# An antibody interface on an NlpC/P60 domain-containing protein

The site on this NlpC/P60 domain-containing protein consists largely of loops that mix aromatic rings, acidic side chains and exposed backbone. A binder, here an antibody Fv, has to cover the rings while compensating the polar groups for the water it displaces.

Target sequence: MRLTLNNLVGTPWKELPCWELVVEVYKRAGIQLEPYATYWPDMNSPWHEVKEPEVGDIIVMNLYGNNADHIAVYVGEGKMIHSTEYAGVCIVPIDRLRKRILGVYRHKEAQND

Starting Fv: VH: QVQLQESGPGLVKPSETLSLTCTVSGHSVHYFSKHWVRQAPGKGLEWLGVIMLFGRKTYNTPFTSRLTISVDTSKNQFSLKLSSVTAADTAVYYCARLDTQQSNHWGQGTLVTVSS VL: EIVLTQSPDFQSVTPKEKVTITCRASQSVENWLHWYQQKPDQSPKLLIKHASTLVSGIPSRFSGSGSGTDFTLTINSLEAEDAATYYCQQSMKLPFTFGQGTKLEIK

Computed backbone of the complex, before any changes:
């Protein structure tokens, strides 16, 4: 999956919360997602769980202690893009939050480069 | 299979608070957005509001001052409270899951009558 | 708020005829427009999602078309069991909205 990330980093959280950032990243890649966070990605269509992340995979997390409560996009080289209330949109190493990861999921349409 | 079932009093007096509970089975209430929709007798569907996955709440404009939607994850339930009701609030109330890329499920609906 | 306007409000139709119902949005909803069927004393049932995708288990006589602001639900050969009220609903923007409904009667 090819990503177009220009002008995303530094966007305030109020403009792009975590799900809406994923929607924007996927829209730029030509994949339509629900405009609002209406369900968590899981092992059901259009998603399937993967063990090792590839560029474009989504990372579902328990960041705040409320079961699934945060989401990011893997951008390669051990890094992910996400949006937090404190920092807005930023790219961070996955390893900082690895213990918070609940699952990594690939979209059905992303498999066809 | 996800199932949703509404419960609560069928009769509420004017000026009091309408209170309903949706009990969810077959999935965790945490994993999807939780909607309320109503339908006055002989009228169309009216979307009331939602509580999203992250706890974000959005209420339809006419209800922003009167409506509260809440979730009890430990009981796998979500609830509606509508304050200061009048006869215009008489309706069948539905709880629902309204996503379309995975699942769309409605409760059976419960009639609430606002009458003296 | 996105207003959805259906046409007609009411239609009486002979079995086996073709029925069309329109839904117009006050601004673009892309393909985030869905069609529901509601029979008396029942919950709404999703028929068509994303403008044109038939939901699993729904008869193939139902179809949907359109994008943006103008949408159509078609029933190609009406059956008696299709007597119901039909609603369009958009999920492009909060608040979600429904059309006012189209009631179909047989004969």
């Amino acid at each position: 999956m090819r990503l177009t990330l220009n002008n995303l980093v530094g966007t305030p959280w109020k403009e792009l919360p975590c799900w809406e950032l994923v929607v924007e990243v996927y829209k730029r890649a030509g994949i339509q997602l629900e405009p609002y966070a209406t369900y968590w990605p899981d092992m059901n269509s259009p998603w399937h769980e993967v063990k090792e992340p590839e560029v474009g995979d989504i990372i579902v997390m328990n960041l705040y202690g409320n079961n699934a409560d945060h989401i990011a996009v893997y951008v390669g080289e051990g890094k992910m893009i996400h949006s937090t209330e404190y920092a807005g949109v930023c790219i961070v190493p996955i390893d900082r939050l690895r213990k918070r990861i609940l699952g990594v999921y690939r979209h059905k349409e992303a498999q066809n480069d | 299979q996800v199932q949703l079932q509404e419960s609560g009093p069928g009769l509420v007096k004017p000026s009091e608070t309408l209170s309903l509970t949706c009990t969810v089975s077959g999935h965790s209430v945490h994993y999807f957005s939780k909607h309320w929709v109503r339908q006055a007798p002989g009228k169309g569907l009216e979307w009331l509001g939602v509580i999203m996955l992250f706890g974000r709440k959005t209420y339809n404009t006419p209800f922003t001052s009167r409506l509260t939607i809440s979730v009890d994850t430990s009981k796998n339930q979500f609830s509606l409270k509508l304050s200061s009701v009048t006869a215009a609030d008489t309706a069948v109330y539905y709880c629902a899951r309204l996503d379309t890329q995975q699942s769309n499920h409605w409760g059976q609906g419960t009639l609430v009558t606002v009458s003296s | 708020e996105i207003v959805l306007t259906q046409s007609p409000d009411f239609q009486s139709v002979t079995p086996k005829e073709k029925v069309t119902i329109t839904c117009r949005a006050s601004q673009s909803v892309e393909n985030w427009l869905h069609w529901y069927q509601q029979k008396p004393d029942q919950s709404p049932k999703l028929l068509i999602k994303h403008a044109s995708t038939l939901v699993s288990g729904i008869p193939s006589r139902f179809s949907g078309s359109g994008s943006g602001t103008d949408f159509t639900l078609t029933i190609n050969s009406l059956e008696a069991e299709d007597a119901a009220t039909y609603y369009c609903q958009q999920s492009m923007k909060l608040p979600f909205t429904f059309g006012q409904g189209t009631k179909l009667e047989i004969k």

Structures and binding effects alike are computed, not measured, and come from a model that predicts each complex and assesses its interface. Binder residues carry H: (heavy) or L: (light), target residues have no prefix, and numbering is sequential along each chain. Each variant is made from, and compared with, the baseline: the best design so far.

## The aromatic stretch and its flanks

The first variant is H:L53Y + L:L94W. H:L53, in CDR-H2, lies against A37 through W40, while L:L94, in CDR-L3, touches Y36 and hydrogen-bonds to it through its own backbone. Predicted binding is reduced. The complex cannot be placed reliably, so crowding by the larger rings is only a possible explanation.

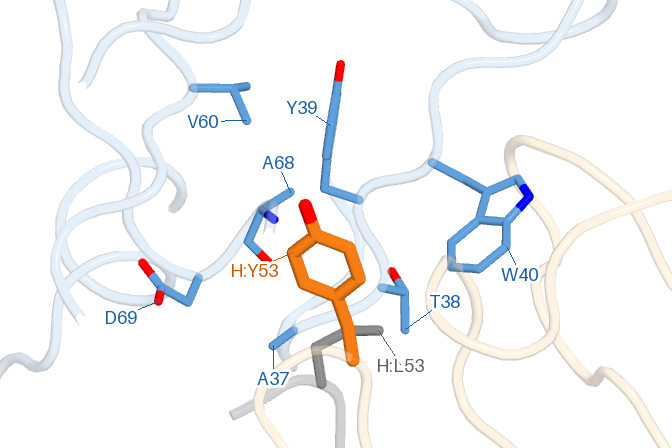
H:L53Y is shown beside A37 through W40, with the old side chain gray, the new one orange and target residues blue. Here and below, any dashes link polar atoms that lie close in one sampled model; the text counts only contacts that most of the models share.

In H:H30E + L:S91D + L:M92Y, the CDR-H1 histidine being replaced hydrogen-bonds to the backbone of N66 and A68, and both light-chain residues graze P35 and Y36. Predicted affinity is essentially unchanged, and the baseline stays. H:E30 bonds to N67 instead, perhaps offsetting the loss, while L:D91 sits near the like-charged E34.

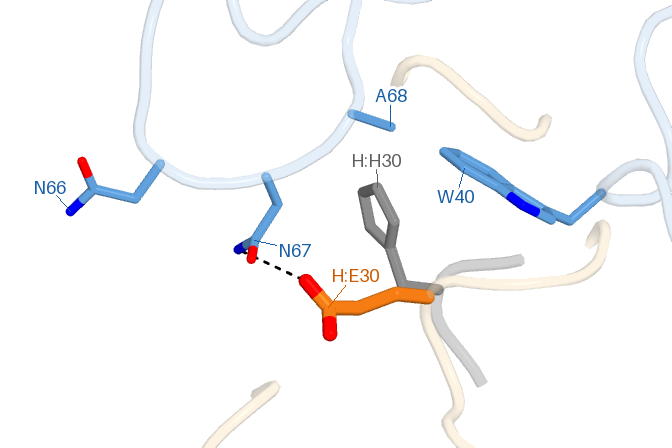
H:H30E is shown with N66, N67 and A68.

H:Y31Q + H:L53V alters two neighbours of W40: the CDR-H1 tyrosine packs against it and pairs with its backbone, and the leucine spans A37 through W40. The modelled interaction gets stronger, making this the baseline. Glutamine preserves the tyrosine's contacts, valine adds a backbone bond with A37, and H:F54 reaches W19 and H70. The shorter valine may let CDR-H2 settle closer, although neither substitution is tested alone.

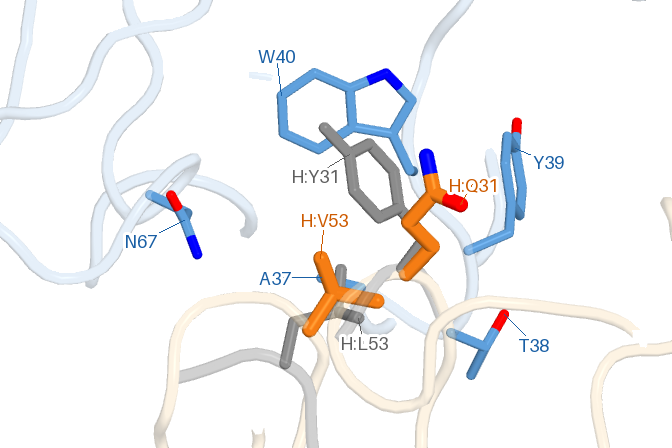
H:Y31Q + H:L53V appears against A37 through W40 and N67.

## Around E34 and Y39

Next comes H:Q31Y + H:M52D + H:Q101E. In the baseline, H:Q31 contacts W40, H:M52 rests on Y36, and H:Q101, in CDR-H3, hydrogen-bonds to Y39 and, through its backbone, to E34. Predicted affinity rises, and all three substitutions are carried forward. The tyrosine adds a bond to N67, H:D52 only brushes A37, and H:E101 extends its packing to L33, Y39 and P46. These gains plausibly outweigh the cost of placing a carboxylate near E34.

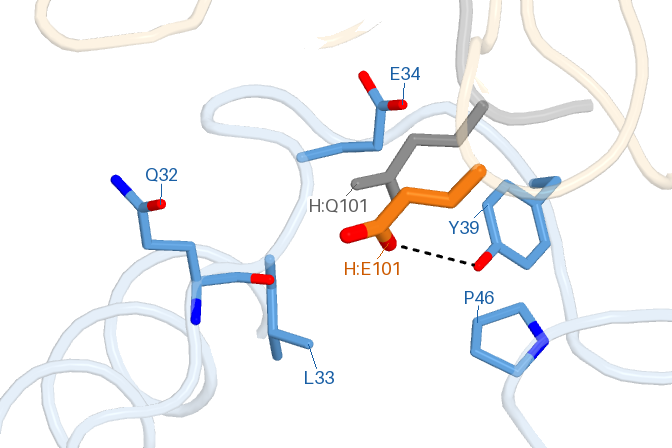
H:Q101E is drawn among L33, E34, Y39 and P46.

H:E101Q + L:M92D + L:L94A replaces that glutamate, the methionine at the edge of P35 and Y36, and the leucine covering Y36. Predicted binding is sharply reduced. No dependable arrangement emerges to explain why, but removing hydrophobic cover from Y36 while adding a charge nearby could be costly.

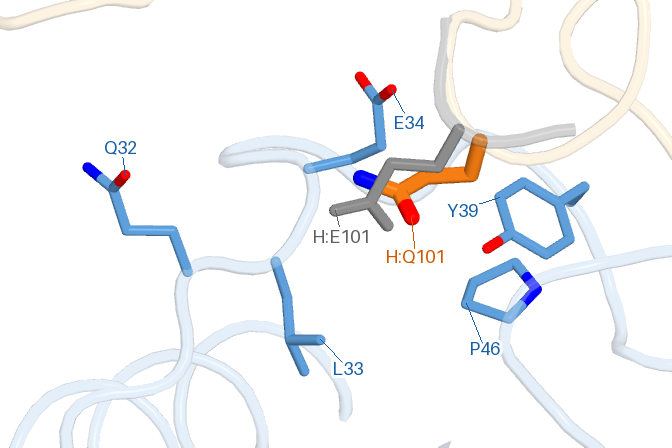
H:E101Q is overlaid on the baseline pose near E34, Y39 and P46.

H:Y31W + L:W32P changes the tyrosine bridging W40 and N67 and the CDR-L1 tryptophan lying across Q32 through P35. The modelled interaction gets much weaker, and its geometry is uncertain. Proline cannot reproduce an indole's broad surface, and tryptophan lacks tyrosine's hydroxyl, so either substitution could contribute.

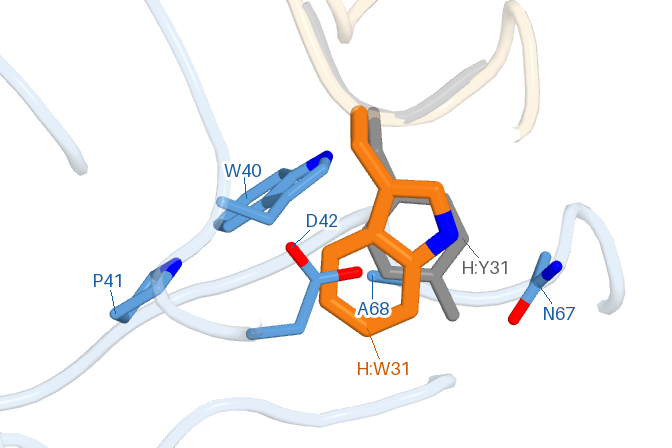
H:Y31W is superimposed on the baseline pose beside W40, N67 and A68.

## Charged and polar contacts

The variant H:R56H + H:R97W + H:Q102M involves both CDR-H2 and CDR-H3. H:R56 forms a salt bridge with E20, H:R97 skims Y39, and H:Q102 packs against Y39 and N44, bonding to the latter's backbone. Predicted affinity falls. The histidine touches W13, the methionine touches M43, and the tryptophan finds no consistent partner. Such packing probably repays too little of the lost salt bridge and hydrogen bonds.

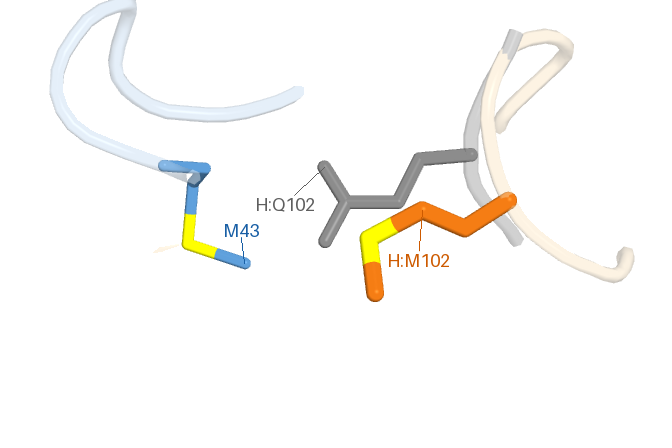
H:Q102M is shown beside M43, with the baseline binder laid onto the variant's pose.

H:Y31F + H:E101K removes the hydroxyl from the tyrosine bonded to N67 and reverses the charge of the glutamate bonded to Y39. The result is a weaker modelled interaction. Phenylalanine still touches W40 but makes neither of the tyrosine's hydrogen bonds, and lysine leaves Y39 and P46. A positive charge near E34 might seem attractive, yet no salt bridge forms there.

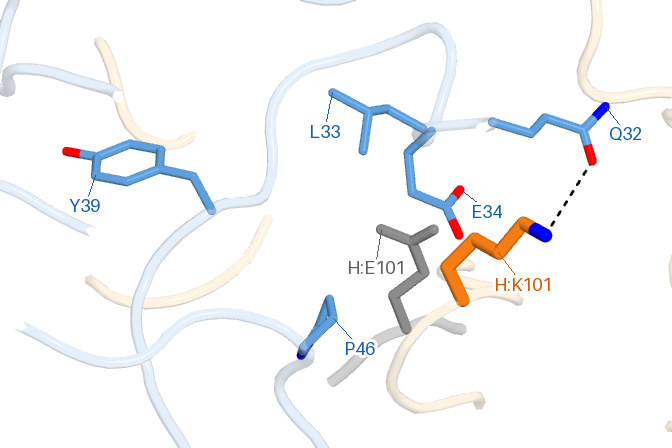
H:E101K appears with Q32, E34, Y39 and P46.

## CDR-H1 and the light-chain rim

In H:S28N + H:S33A + L:M92L, the original H:S28 has no stable contact, H:S33 bonds to the backbone of A37 and T38, and L:M92 barely reaches P35 and Y36. Predicted binding is improved, and this variant becomes the baseline. Alanine gives up the A37 bond but keeps the backbone pairing with T38, asparagine grazes N67, and leucine packs against P35. A better nonpolar fit on that proline may help, though the three effects cannot be separated.

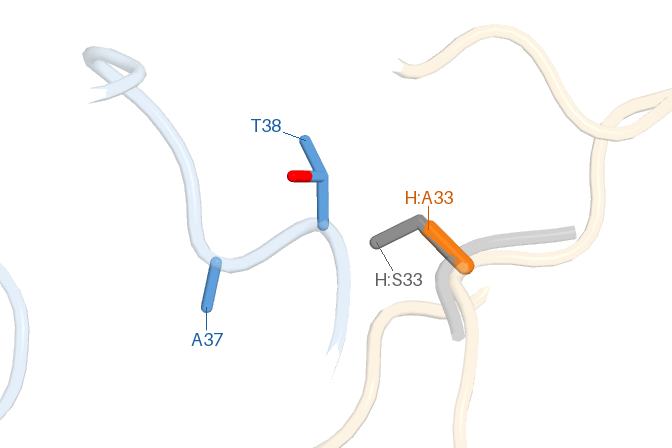
H:S33A is drawn next to A37 and T38.

H:Y31Q + L:N31D substitutes the tyrosine contacting W40 and N67 and the CDR-L1 asparagine that hydrogen-bonds to Q32. Predicted affinity falls steeply. Glutamine retains only packing on W40, and aspartate, whose charged side chain cannot donate a hydrogen bond, scarcely meets Q32. Since H:Y31Q earlier accompanied a gain, the cause may be L:N31D or the changed surroundings.

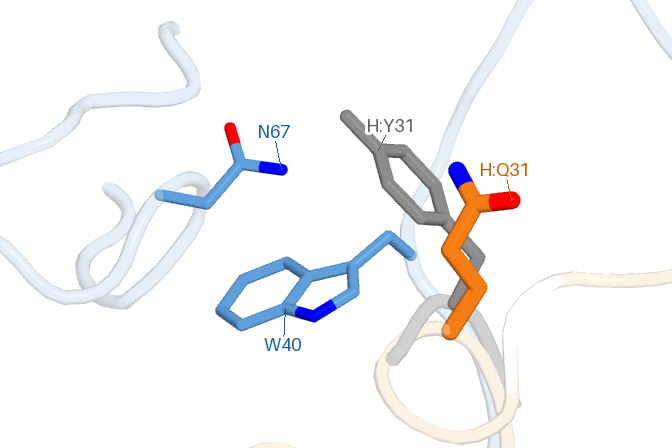
H:Y31Q is shown with W40 and N67.

H:F32R + H:R97L + L:K93I changes residues in glancing contact with, respectively, T38 and Y39, Y39 alone, and Y36. The modelled interaction weakens. H:R32 packs on Y39 and forms a salt bridge with D42, but H:Q102 loses its own D42 bond, and neither new aliphatic residue holds a contact. The arginine may simply displace an existing partner.

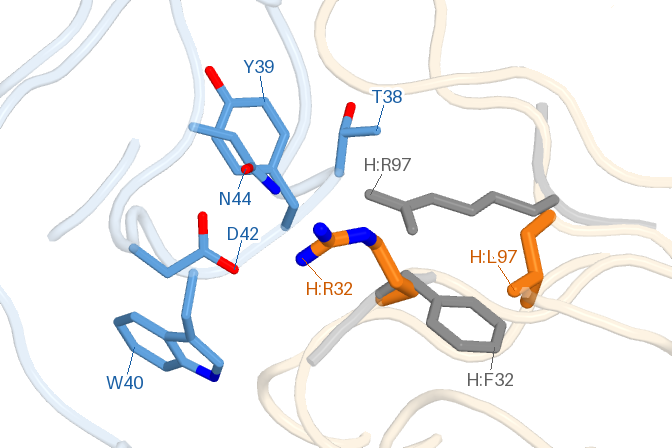
H:F32R + H:R97L is pictured near T38, Y39 and D42.

## The D42 and N67 loops

H:H30E + H:Q102Y replaces the histidine bonded to the N66 and A68 backbone and the glutamine that now bonds to D42 and touches Y39 and S45. Predicted binding is greatly reduced. H:Y102 packs on Y39, S45 and P46 without the D42 bond. H:E30 bonds to N67 while H:Y31 loses it, suggesting competition, and H:A33 loses its backbone pairing with T38.

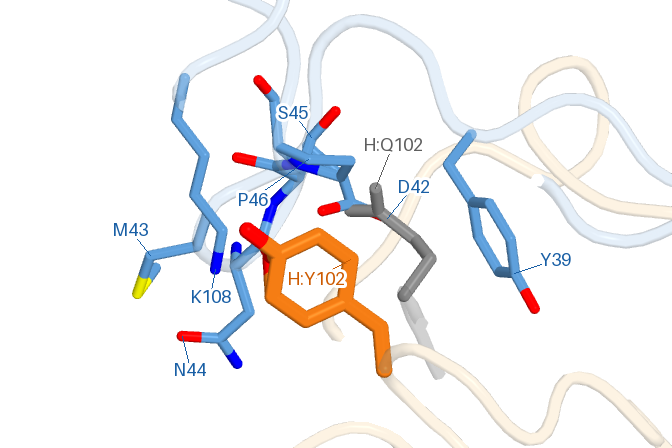
H:Q102Y is drawn among Y39, D42, S45 and P46.

With H:Y31S + H:R97Y + L:L92M, the residues exchanged are the tyrosine on W40 and N67, the arginine bordering Y39, and the leucine on P35. Predicted affinity drops. Serine keeps only the backbone bond with W40, H:Y97 makes no lasting contact, and methionine loosens the contact with P35. Lost packing is a plausible cause.

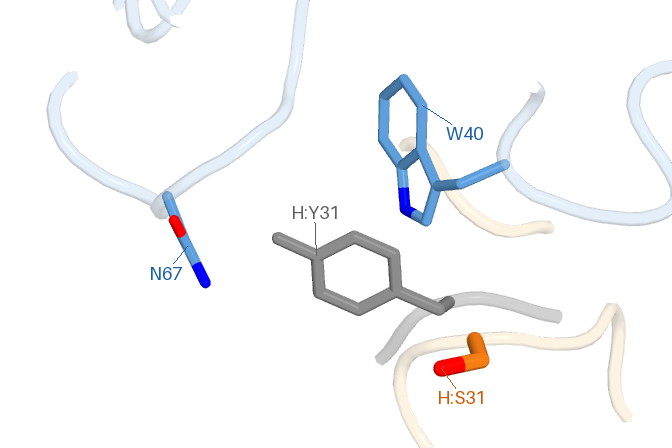
H:Y31S appears beside W40 and N67.

H:D99R + H:T100S lies within CDR-H3, where the aspartate rests against T38 and Y39 and the threonine hydrogen-bonds to E34. The modelled interaction becomes far weaker. Serine preserves the E34 bonds, whereas arginine keeps only Y39, and H:Q102 loses both Y39 and D42. The long arginine may disturb the loop despite the nearby target acids, although the missing threonine methyl could also matter.

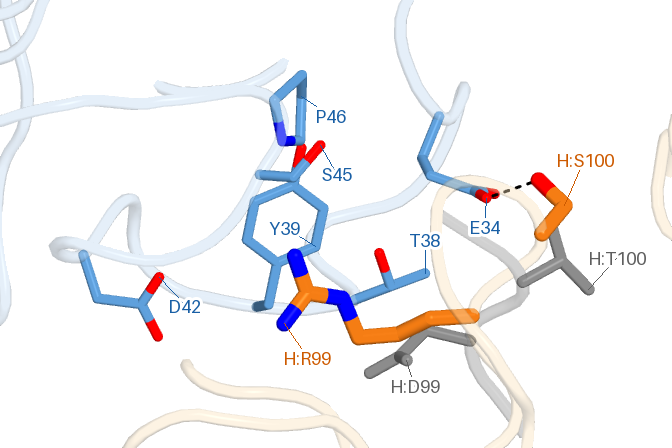
H:D99R + H:T100S is shown with E34, T38, Y39 and D42.

H:H27F + H:H30E + L:L92Y exchanges a histidine that grazes D42, the histidine bonded to N66 and A68, and the leucine against P35. A large fall in predicted affinity follows. Phenylalanine packs against D42, tyrosine only skims P35 and Y36, and H:E30 again takes N67 as H:Y31 loses it. Competition would also explain why H:H30E is tolerated in the starting background, where H:Y31 has no N67 bond to lose.

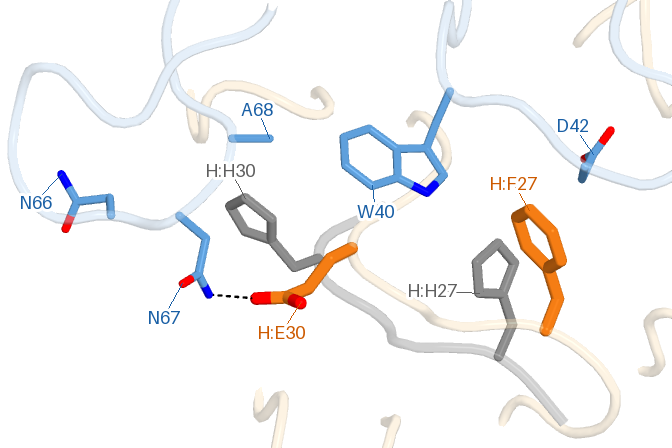
H:H27F + H:H30E is drawn with D42, N66, N67 and A68.

## The interface as a whole

The best design carries H:S28N + H:S33A + H:M52D + H:L53V + H:Q101E + L:M92L. Its interface is confidently modelled, and its predicted binding is far stronger than that of the start.

Final Fv: VH: QVQLQESGPGLVKPSETLSLTCTVSGHNVHYFAKHWVRQAPGKGLEWLGVIDVFGRKTYNTPFTSRLTISVDTSKNQFSLKLSSVTAADTAVYYCARLDTEQSNHWGQGTLVTVSS VL: EIVLTQSPDFQSVTPKEKVTITCRASQSVENWLHWYQQKPDQSPKLLIKHASTLVSGIPSRFSGSGSGTDFTLTINSLEAEDAATYYCQQSLKLPFTFGQGTKLEIK

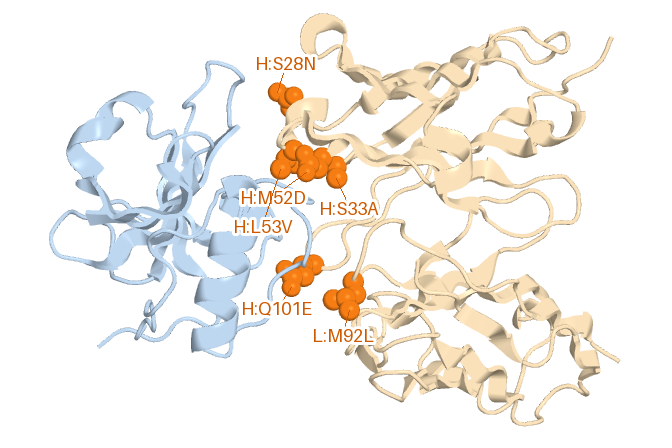
The final complex shows the target in pale blue, the binder in pale orange and side chains that differ from the start as orange spheres.

The predictions favor a binder that follows the target from Q32 to P46, pairing backbone with T38 and W40 through a small H:A33 and an aromatic H:Y31, which also bonds to N67. Nonpolar cover comes from compact H:V53 and aromatic H:F54 around A37 and W40, and from L:W32, L:L92 and L:L94 over P35 and Y36. The polar groups suit specific partners: H:H30 for the N66 and A68 backbone, H:R56 for E20, H:T100 for E34, H:E101 for Y39, H:Q102 for D42 and L:N31 for Q32.

Because substitutions come in groups, the cautions apply to combinations. The predictions disfavor those that put large rings at H:53 and L:94, strip light-chain packing, replace H:R97, set a glutamate at H:30 against the H:Y31 bond to N67, or add positive charge at H:32, H:99 or H:101. Acidic as this site is, it appears to reward close fit and intact hydrogen bonds more than added opposite charge.